# Side-chain substitutions at a nanobody interface with a DUF7673 family protein

The surface covered by the nanobody is a largely helical face of a DUF7673 family protein from Mesorhizobium, where hydrophobic side chains lie among charged ones. All structures and binding effects described here are model predictions, and experiments might show something different.

Target sequence: MTRIEHEQPTFAADCLAVVRLFLVAEQDTSASRVVTNFLPAWWNAGSLGGFDPTDLWHLDHCNTNDVVGLISLIGETRFYPDAFEPRDRVVARIRTWRPHVSGGLEH

Starting nanobody sequence: QVQLQESGGGLVQAGGSLRLSCKASGILLSRSLTTWYRQAPGKERELVALIYSERFTNTVDSVKGRFTISRDNVQNTVYLEMNNLKPEDTAVYYCNAADLDTEREYWGQGTQVTVSS

Backbone model:
Amino acid sequence: MTRIEHEQPTFAADCLAVVRLFLVAEQDTSASRVVTNFLPAWWNAGSLGGFDPTDLWHLDHCNTNDVVGLISLIGETRFYPDAFEPRDRVVARIRTWRPHVSGGLEH
Amino acid sequence: QVQLQESGGGLVQAGGSLRLSCKASGILLSRSLTTWYRQAPGKERELVALIYSERFTNTVDSVKGRFTISRDNVQNTVYLEMNNLKPEDTAVYYCNAADLDTEREYWGQGTQVTVSS
């Protein structure tokens, strides 16, 4: 569903964008690779690698809007991914995607 | 039409427990993000806990280890189990459901939780 004209996103709408991106991250597609690059950078870009904004060129319109919602949420709340799932699960996901990293999983 | 009905609030002494329920009709909570918020007098409404699925669920740090959110898909009800309650947990607790498909949000009426010292 695309943006609704003149409405500001709600906290719940931004959280649904995060839900959709987490579902995308469980797939094995070019879109899922974009999301799996974003989540480690969100956790600790200095240790786990940054996010290249041009990776968004690989997303369709709906997933791009979801990333915009996620960015808005990060800017407004200063949340990390463990606001949405237990920290142990966040770390487990990152270890799956970054199996060679020896540090940077602490917060 | 969609309705969310909170229940289970009340007066309890510090250290006590309550279980809040958010029963939905007209919407499937299994396809919704369900969020508990609370608002104390003179304060802004704040997030307490959220659940979309077993793998997408959490509680905020201030209540972690004391509050547990869960869902019963057969009863179409989300629960907030609150243990070791403290006076600072005193607030009106609100249930919000956001439908993943339509992105429409629905609110319950709120239920009062009062924790005496």
């Amino acid at each position: 569903m695309t943006r609704i004209e003149h409405e500001q996103p709600t906290f719940a709408a931004d959280c649904l964008a995060v839900v959709r991106l987490f579902l995308v991250a469980e797939q094995d597609t070019s879109a899922s690779r974009v999301v799996t690059n974003f989540l480690p950078a969100w956790w600790n870009a200095g240790s786990l690698g940054g996010f290249d904004p041009t990776d968004l060129w690989h997303l369709d319109h709906c997933n791009t809007n979801d990333v915009v919602g996620l960015i808005s949420l990060i800017g407004e709340t200063r949340f990390y991914p463990d606001a949405f799932e237990p920290r142990d699960r966040v770390v487990a996901r990152i270890r799956t995607w970054r199996p060679h990293v020896s540090g940077g999983l602490e917060h | 039409q969609v309705q969310l009905q909170e229940s289970g609030g009340g007066l309890v002494q510090a250290g006590g427990s309550l279980r809040l329920s958010c029963k939905a009709s007209g919407i499937l909570l299994s396809r919704s993000l369900t969020t508990w918020y609370r608002q104390a007098p003179g304060k802004e409404r704040e997030l307490v806990a959220l659940i979309y699925s077993e793998r997408f669920t959490n509680t905020v740090d201030s209540v972690k280890g004391r509050f547990t959110i869960s869902r019963d898909n057969v009863q179409n009800t989300v629960y907030l189990e609150m243990n070791n309650l403290k006076p600072e947990d005193t607030a009106v607790y609100y249930c919000n459901a956001a439908d993943l498909d339509t992105e429409r949000e629905y609110w319950g009426q709120g239920t009062q939780v009062t924790v005496s010292s």

Residues are numbered sequentially along each chain, without an antibody numbering scheme. Each variant is made from and compared with the incumbent, the best design so far. Substitutions are always in the binder.

## The CDR3 edge and the CDR2 patch

D101M replaces a CDR3 aspartate that has no lasting contact with the target. The predicted consequence is preserved binding, and the starting design remains the incumbent. Methionine finds no steady partner either, which probably explains why exchanging a charge for a hydrophobic chain matters so little.

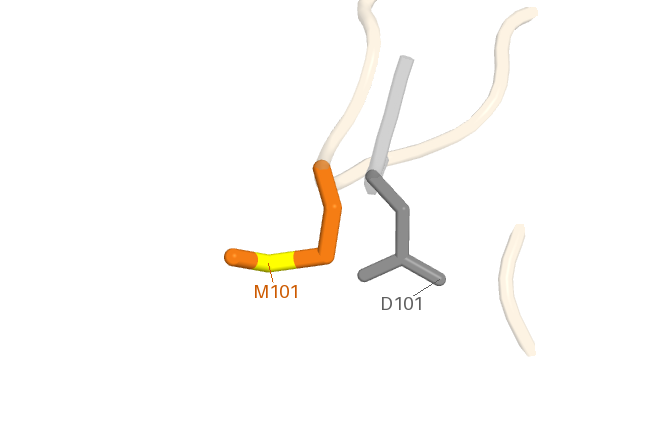
D101M, with no target residue near enough to draw; close-ups show the old side chain in gray, the new one in orange and target residues in blue. The close-ups each come from a single predicted structure, whose polar contacts are dashed; the text follows the consensus of the predictions, so the two can differ.

L50R and F56V come together in CDR2, where L50 rests on target F84 and F56 lies against target V18, V19, F22 and F84. The pair is predicted to hurt binding severely and is discarded. The variant cannot be placed reliably on the target. A charge beside F84 and a smaller side chain at 56 could each disrupt hydrophobic packing, but their effects cannot be separated.

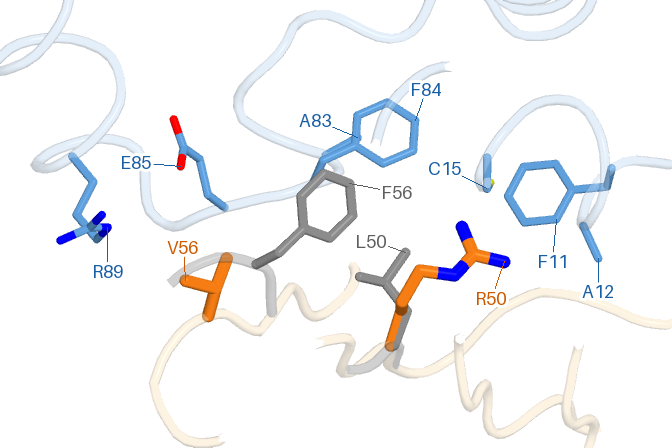
L50R and F56V laid onto the earlier design's pose, near target F11, C15, F84 and E85.

T57F and L100I alter separate loops. In CDR2, T57 shares a main-chain hydrogen bond with target F84; in CDR3, L100 touches target L16 and R20. Computed against the incumbent, the outcome is positive for binding, and both substitutions are carried forward. F57 keeps the hydrogen bond and reaches target P86, while I100 retains its neighbours and adds a backbone hydrogen bond to target R20. Binder R55 gains a salt bridge with target E26, and binder F56 shifts from target V18, V19 and F84 toward E85. Either substitution, or both, could account for the gain.

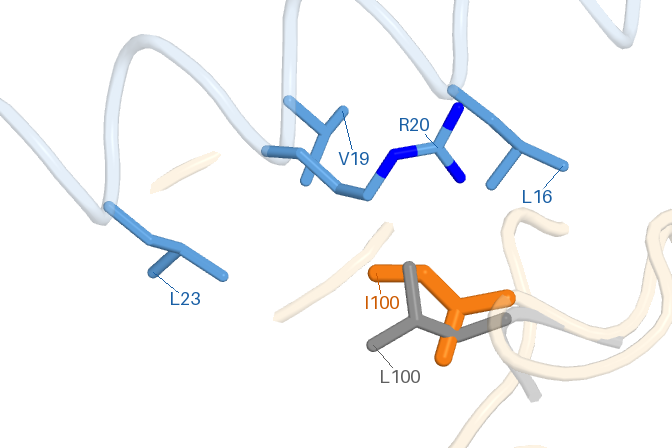
L100I beside target L16, V19, R20 and L23.

## The helical face and its borders

L33Y enlarges a CDR1 leucine that sits against target C15 and L16. The predicted consequence is greatly weakened binding, so leucine stays. Tyrosine keeps those contacts and adds target V19, but binder A98 leaves target L16, and the hydrogen bonds from binder I100 and E105 to target R20 and T10 disappear. The bulky ring may prop CDR3 away from the helix.

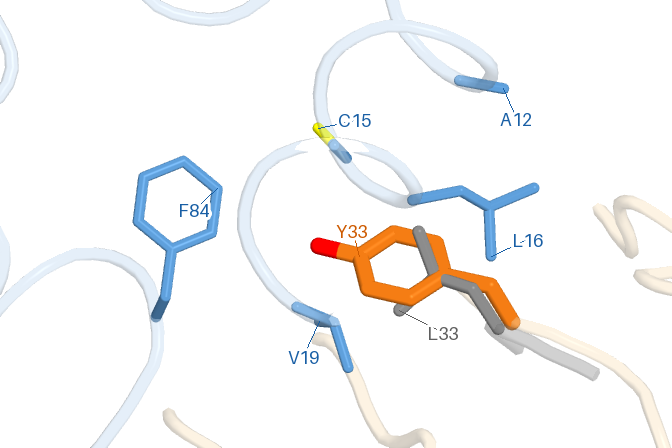
L33Y among target A12, C15, L16, V19 and F84.

E103W replaces a CDR3 glutamate that touches target A13 and L16 and forms a salt bridge with target R20. It is predicted to hurt binding and is not retained. Tryptophan lies against A13 and R20, but this packing apparently does not make up for the lost charge pairing.

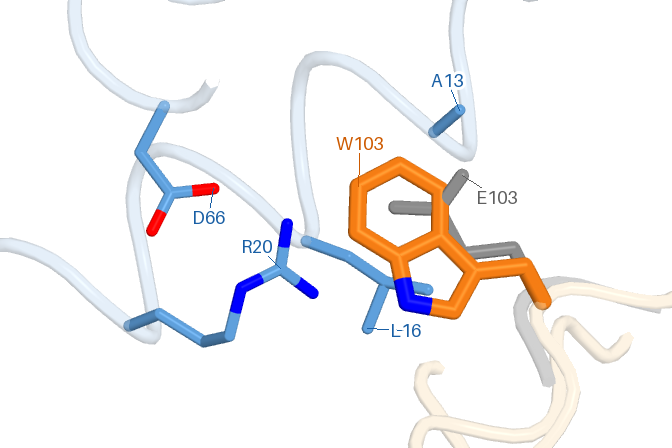
E103W with target A13, L16, R20 and D66.

F56K changes the CDR2 ring that now contacts target F22, L23 and E85. Relative to the incumbent, the computed outcome is strongly negative, and the variant is dropped. Lysine forms a salt bridge with target E26, while binder R55 loses its own, and it approaches the positive charge of target R93. Hydrophobic packing thus seems to be traded for a merely relocated salt bridge and some repulsion.

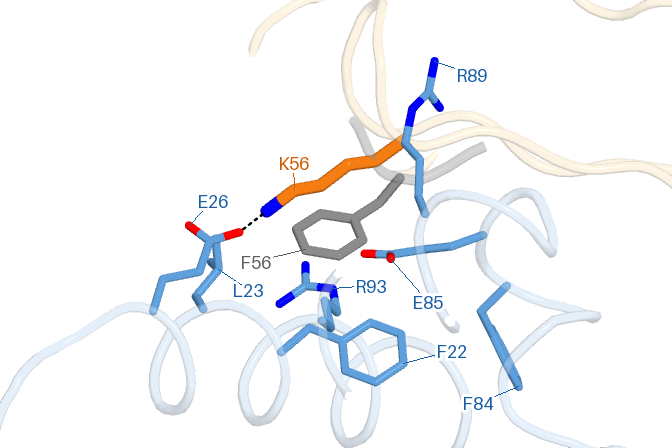
F56K with target F22, L23, E26, E85 and R93.

F57Y adds a hydroxyl to the CDR2 residue that rests on target P86 and bonds to the main chain of target F84. The expected consequence is preserved binding, and the incumbent stands. Tyrosine makes the same contacts, suggesting that either ring serves and the hydroxyl adds little.

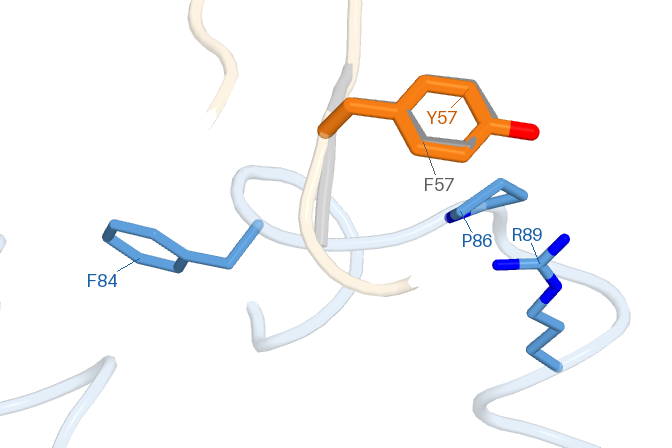
F57Y beside target F84, P86 and R89.

Y52V shrinks a CDR2 side chain that leans on target V19. It makes little difference to predicted binding, and tyrosine is kept. Valine still reaches V19, while neighbouring hydrophobic contacts rearrange with both gains and losses. A small nonpolar group appears sufficient here.

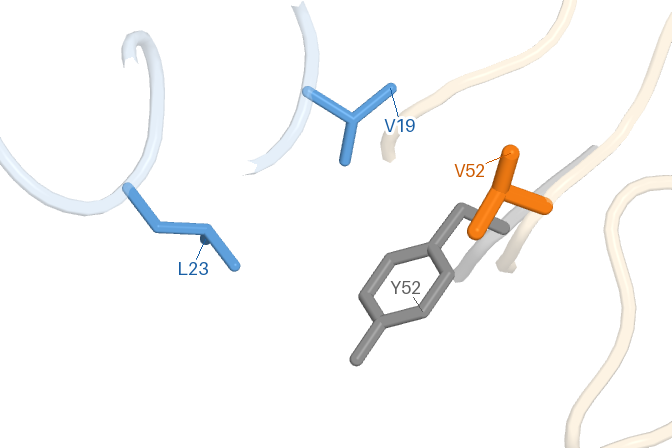
Y52V next to target V19 and L23.

## The polar rim and the segment around target F84

R55S removes a CDR2 arginine that forms salt bridges with target E26 and E85, makes a backbone hydrogen bond to target R89 and lies near target R93. Computed against the incumbent, the outcome is positive, and this variant takes its place. Serine only grazes E85 and R89, but binder F56 returns to target V18, V19 and F84. Restored hydrophobic packing and relief of the repulsion from R93 may together outweigh the salt bridges.

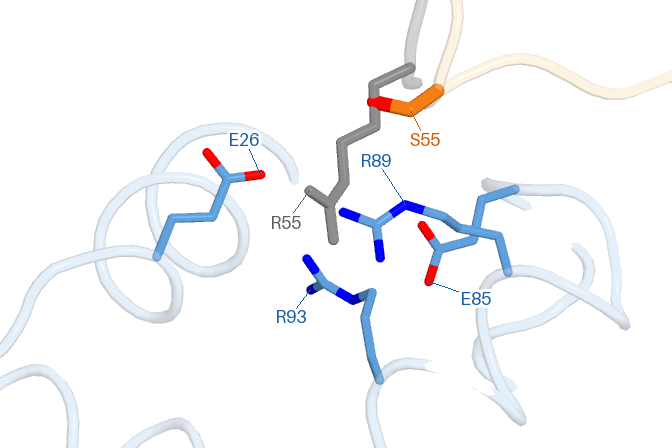
R55S with target E26, E85, R89 and R93.

N58D and D99N exchange amide and acid in opposite directions. In CDR2, N58 hydrogen-bonds to the backbone of target D82 and touches target A83 and F84; in CDR3, D99 only brushes target L16. The predicted consequence is greatly weakened binding, and neither is kept. No dependable bound arrangement emerges. Aspartate cannot donate a side-chain hydrogen bond to a backbone carbonyl and would sit near acidic target residues, which makes N58D a plausible cause, although D99N cannot be excluded.

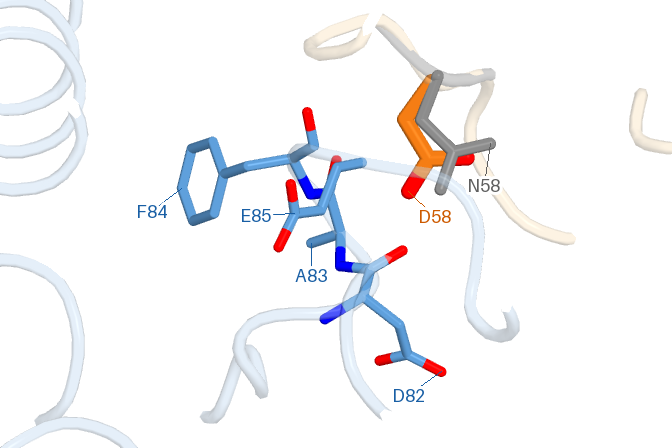
N58D laid onto the earlier design's pose, beside target D82, A83, F84 and E85.

F57V puts a small branched side chain in place of the ring on target P86. It is predicted to hurt binding, so phenylalanine remains. The main-chain bond to target F84 survives, but the P86 contact does not. Since tyrosine is tolerated, the position probably benefits from an aromatic face against the proline.

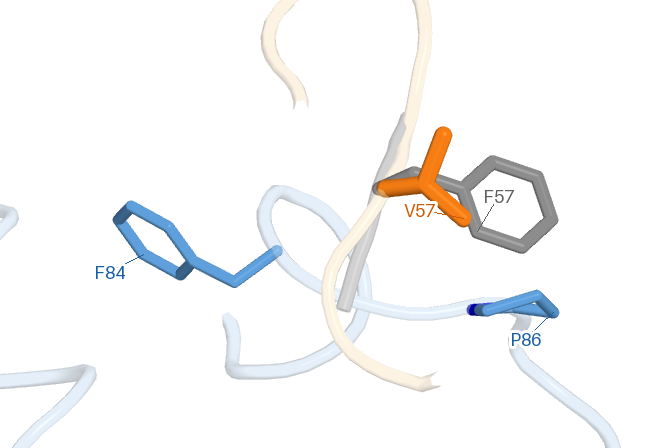
F57V with target F84 and P86.

E105L replaces a CDR3 glutamate that hydrogen-bonds to target T10 and touches both T10 and A12. The computed outcome is strongly negative relative to the incumbent, which is retained. Leucine makes no persistent contact, and the bond between binder F57 and target F84 is also lost. This edge may prefer a polar group, though the local contacts do not explain the change in CDR2.

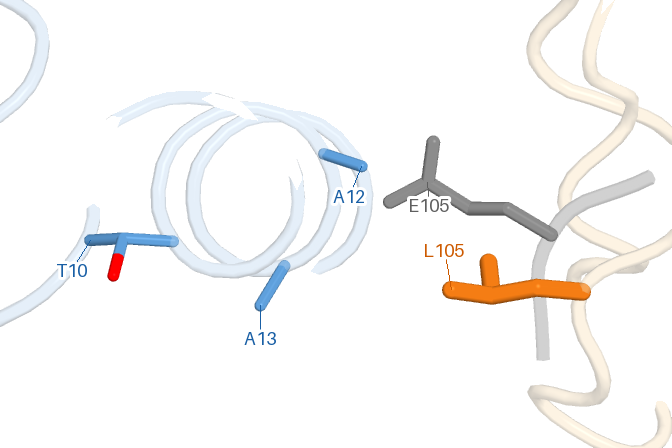
E105L near target T10, A12 and A13.

## The hydrophobic centre and its flanks

F56M introduces a flexible thioether where the ring meets target V18, V19, F22 and F84. The predicted consequence is greatly strengthened binding, and the variant becomes the incumbent. Methionine contacts target V19, F22, L23 and F84, and binder L33 now reaches V19 too. Some contacts lapse, including the hydrogen bond from binder E105 to target T10. Methionine is nonpolar, unlike lysine, and may conform to this patch better than a rigid ring does.

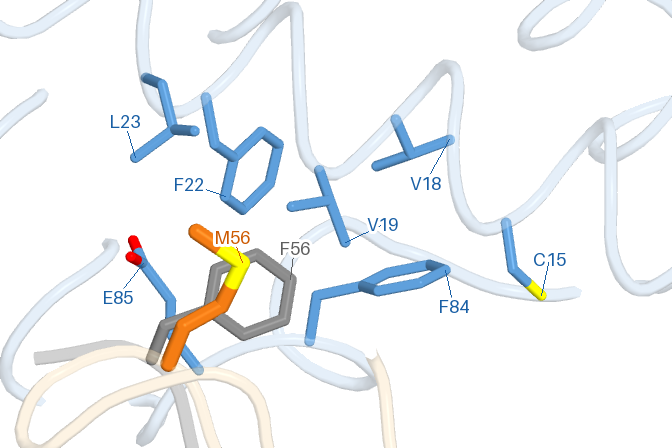
F56M among target V18, V19, F22, L23 and F84.

E105N shortens and neutralizes the CDR3 glutamate, which now touches only target A12. It leaves predicted binding essentially unchanged and is not adopted. Asparagine keeps the A12 contact. Set beside the leucine variant, made from an earlier incumbent, this suggests that polarity matters more here than negative charge.

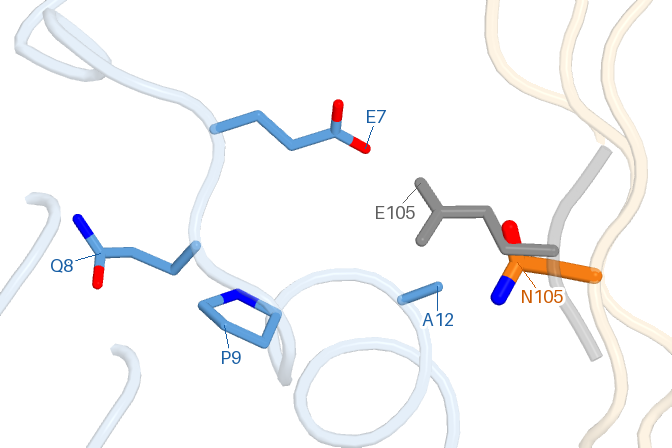
E105N with target E7, Q8, P9 and A12.

A98W places an indole where a CDR3 methyl group touches target L16. Against the incumbent, the computed outcome is strongly negative, and alanine stays. Tryptophan spreads over target P9, A12, A13 and L16, but binder L33 loses target V19, binder M56 loses target L23, and binder N58 loses a hydrogen bond to the backbone of target E85. As with L33Y, added bulk seems to gain local contacts at the expense of the overall fit.

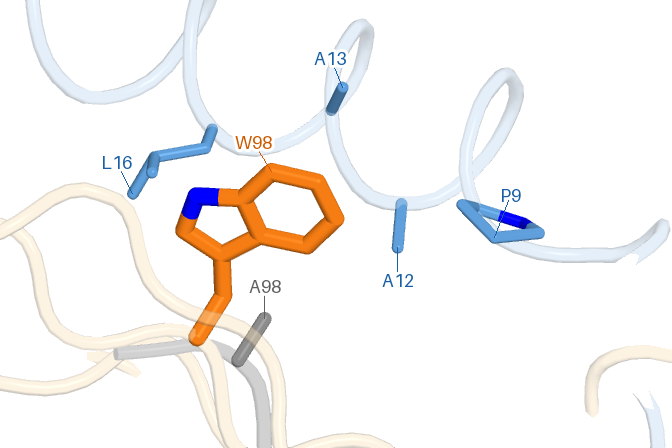
A98W beside target P9, A12, A13 and L16.

N58R replaces the CDR2 amide that now hydrogen-bonds to the backbone of target D82 and E85. The predicted consequence is greatly weakened binding, and the variant is set aside. Arginine keeps the bond to D82 and lies along target D82 and A83, but no longer engages E85. A short, neutral amide probably fits this stretch of backbone best, a reading consistent with the variant containing N58D.

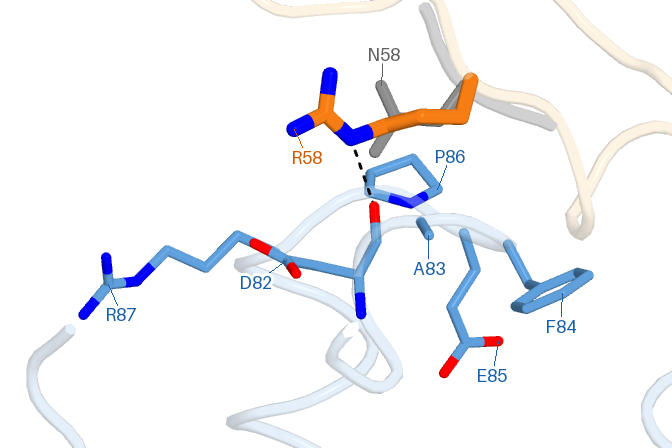
N58R with target D82, A83, F84, E85 and R87.

L33S puts a small polar residue in place of the CDR1 leucine, now seated on target C15 and V19. It is predicted to hurt binding severely, and leucine is retained. Serine makes only glancing contact with target L16, and binder M56 loses target F84. Together with the tyrosine result, this points to a need for a medium-sized hydrophobic side chain.

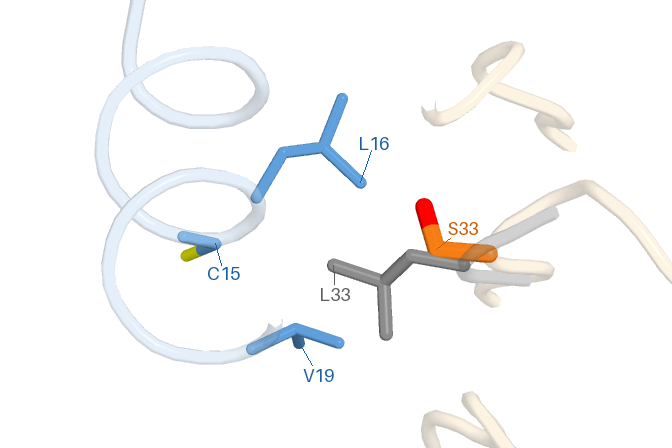
L33S near target C15, L16 and V19.

## The interface as a whole

The best design overall carries R55S, F56M, T57F and L100I. Its predicted binding is far better than that of the starting nanobody, and its interface is modelled with confidence.

Final nanobody sequence: QVQLQESGGGLVQAGGSLRLSCKASGILLSRSLTTWYRQAPGKERELVALIYSESMFNTVDSVKGRFTISRDNVQNTVYLEMNNLKPEDTAVYYCNAADIDTEREYWGQGTQVTVSS

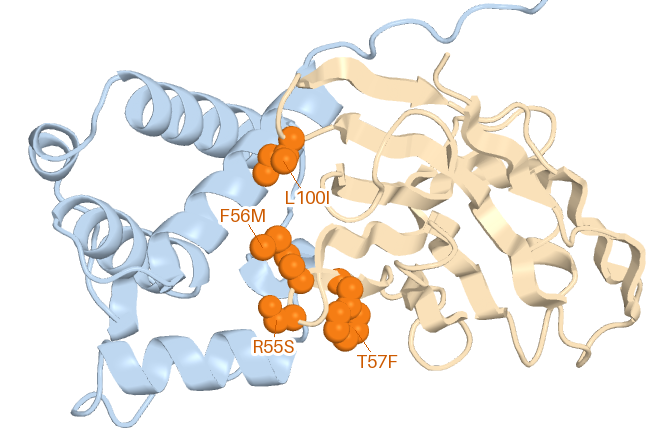
The final complex, with the target in pale blue, the binder in pale orange and side chains that differ from the start as orange spheres.

The predictions favor a binder that covers the target's hydrophobic face with nonpolar side chains of fitting size: leucine at 33 against target C15 and V19, methionine at 56 among target V19, F22, L23 and F84, and a small residue at 98 over target L16. Isoleucine at 100 fits beside target L16 and R20, although its own contribution is not isolated. Along target D82 to P86, they favor an aromatic ring at binder position 57 and asparagine at 58. At the binder's rim, they favor glutamate at 103 opposite target R20, a polar residue at 105, and serine over arginine at 55. Binder positions 52 and 101 tolerate the substitutions tried.

The changes to avoid, on these predictions, are large rings at 33 or 98, a small polar residue at 33, charge at 56 or 58, loss of the ring at 57 or the salt bridge at 103, and leucine at 105. A new contact appears worthwhile only if the rest of the interface stays well seated.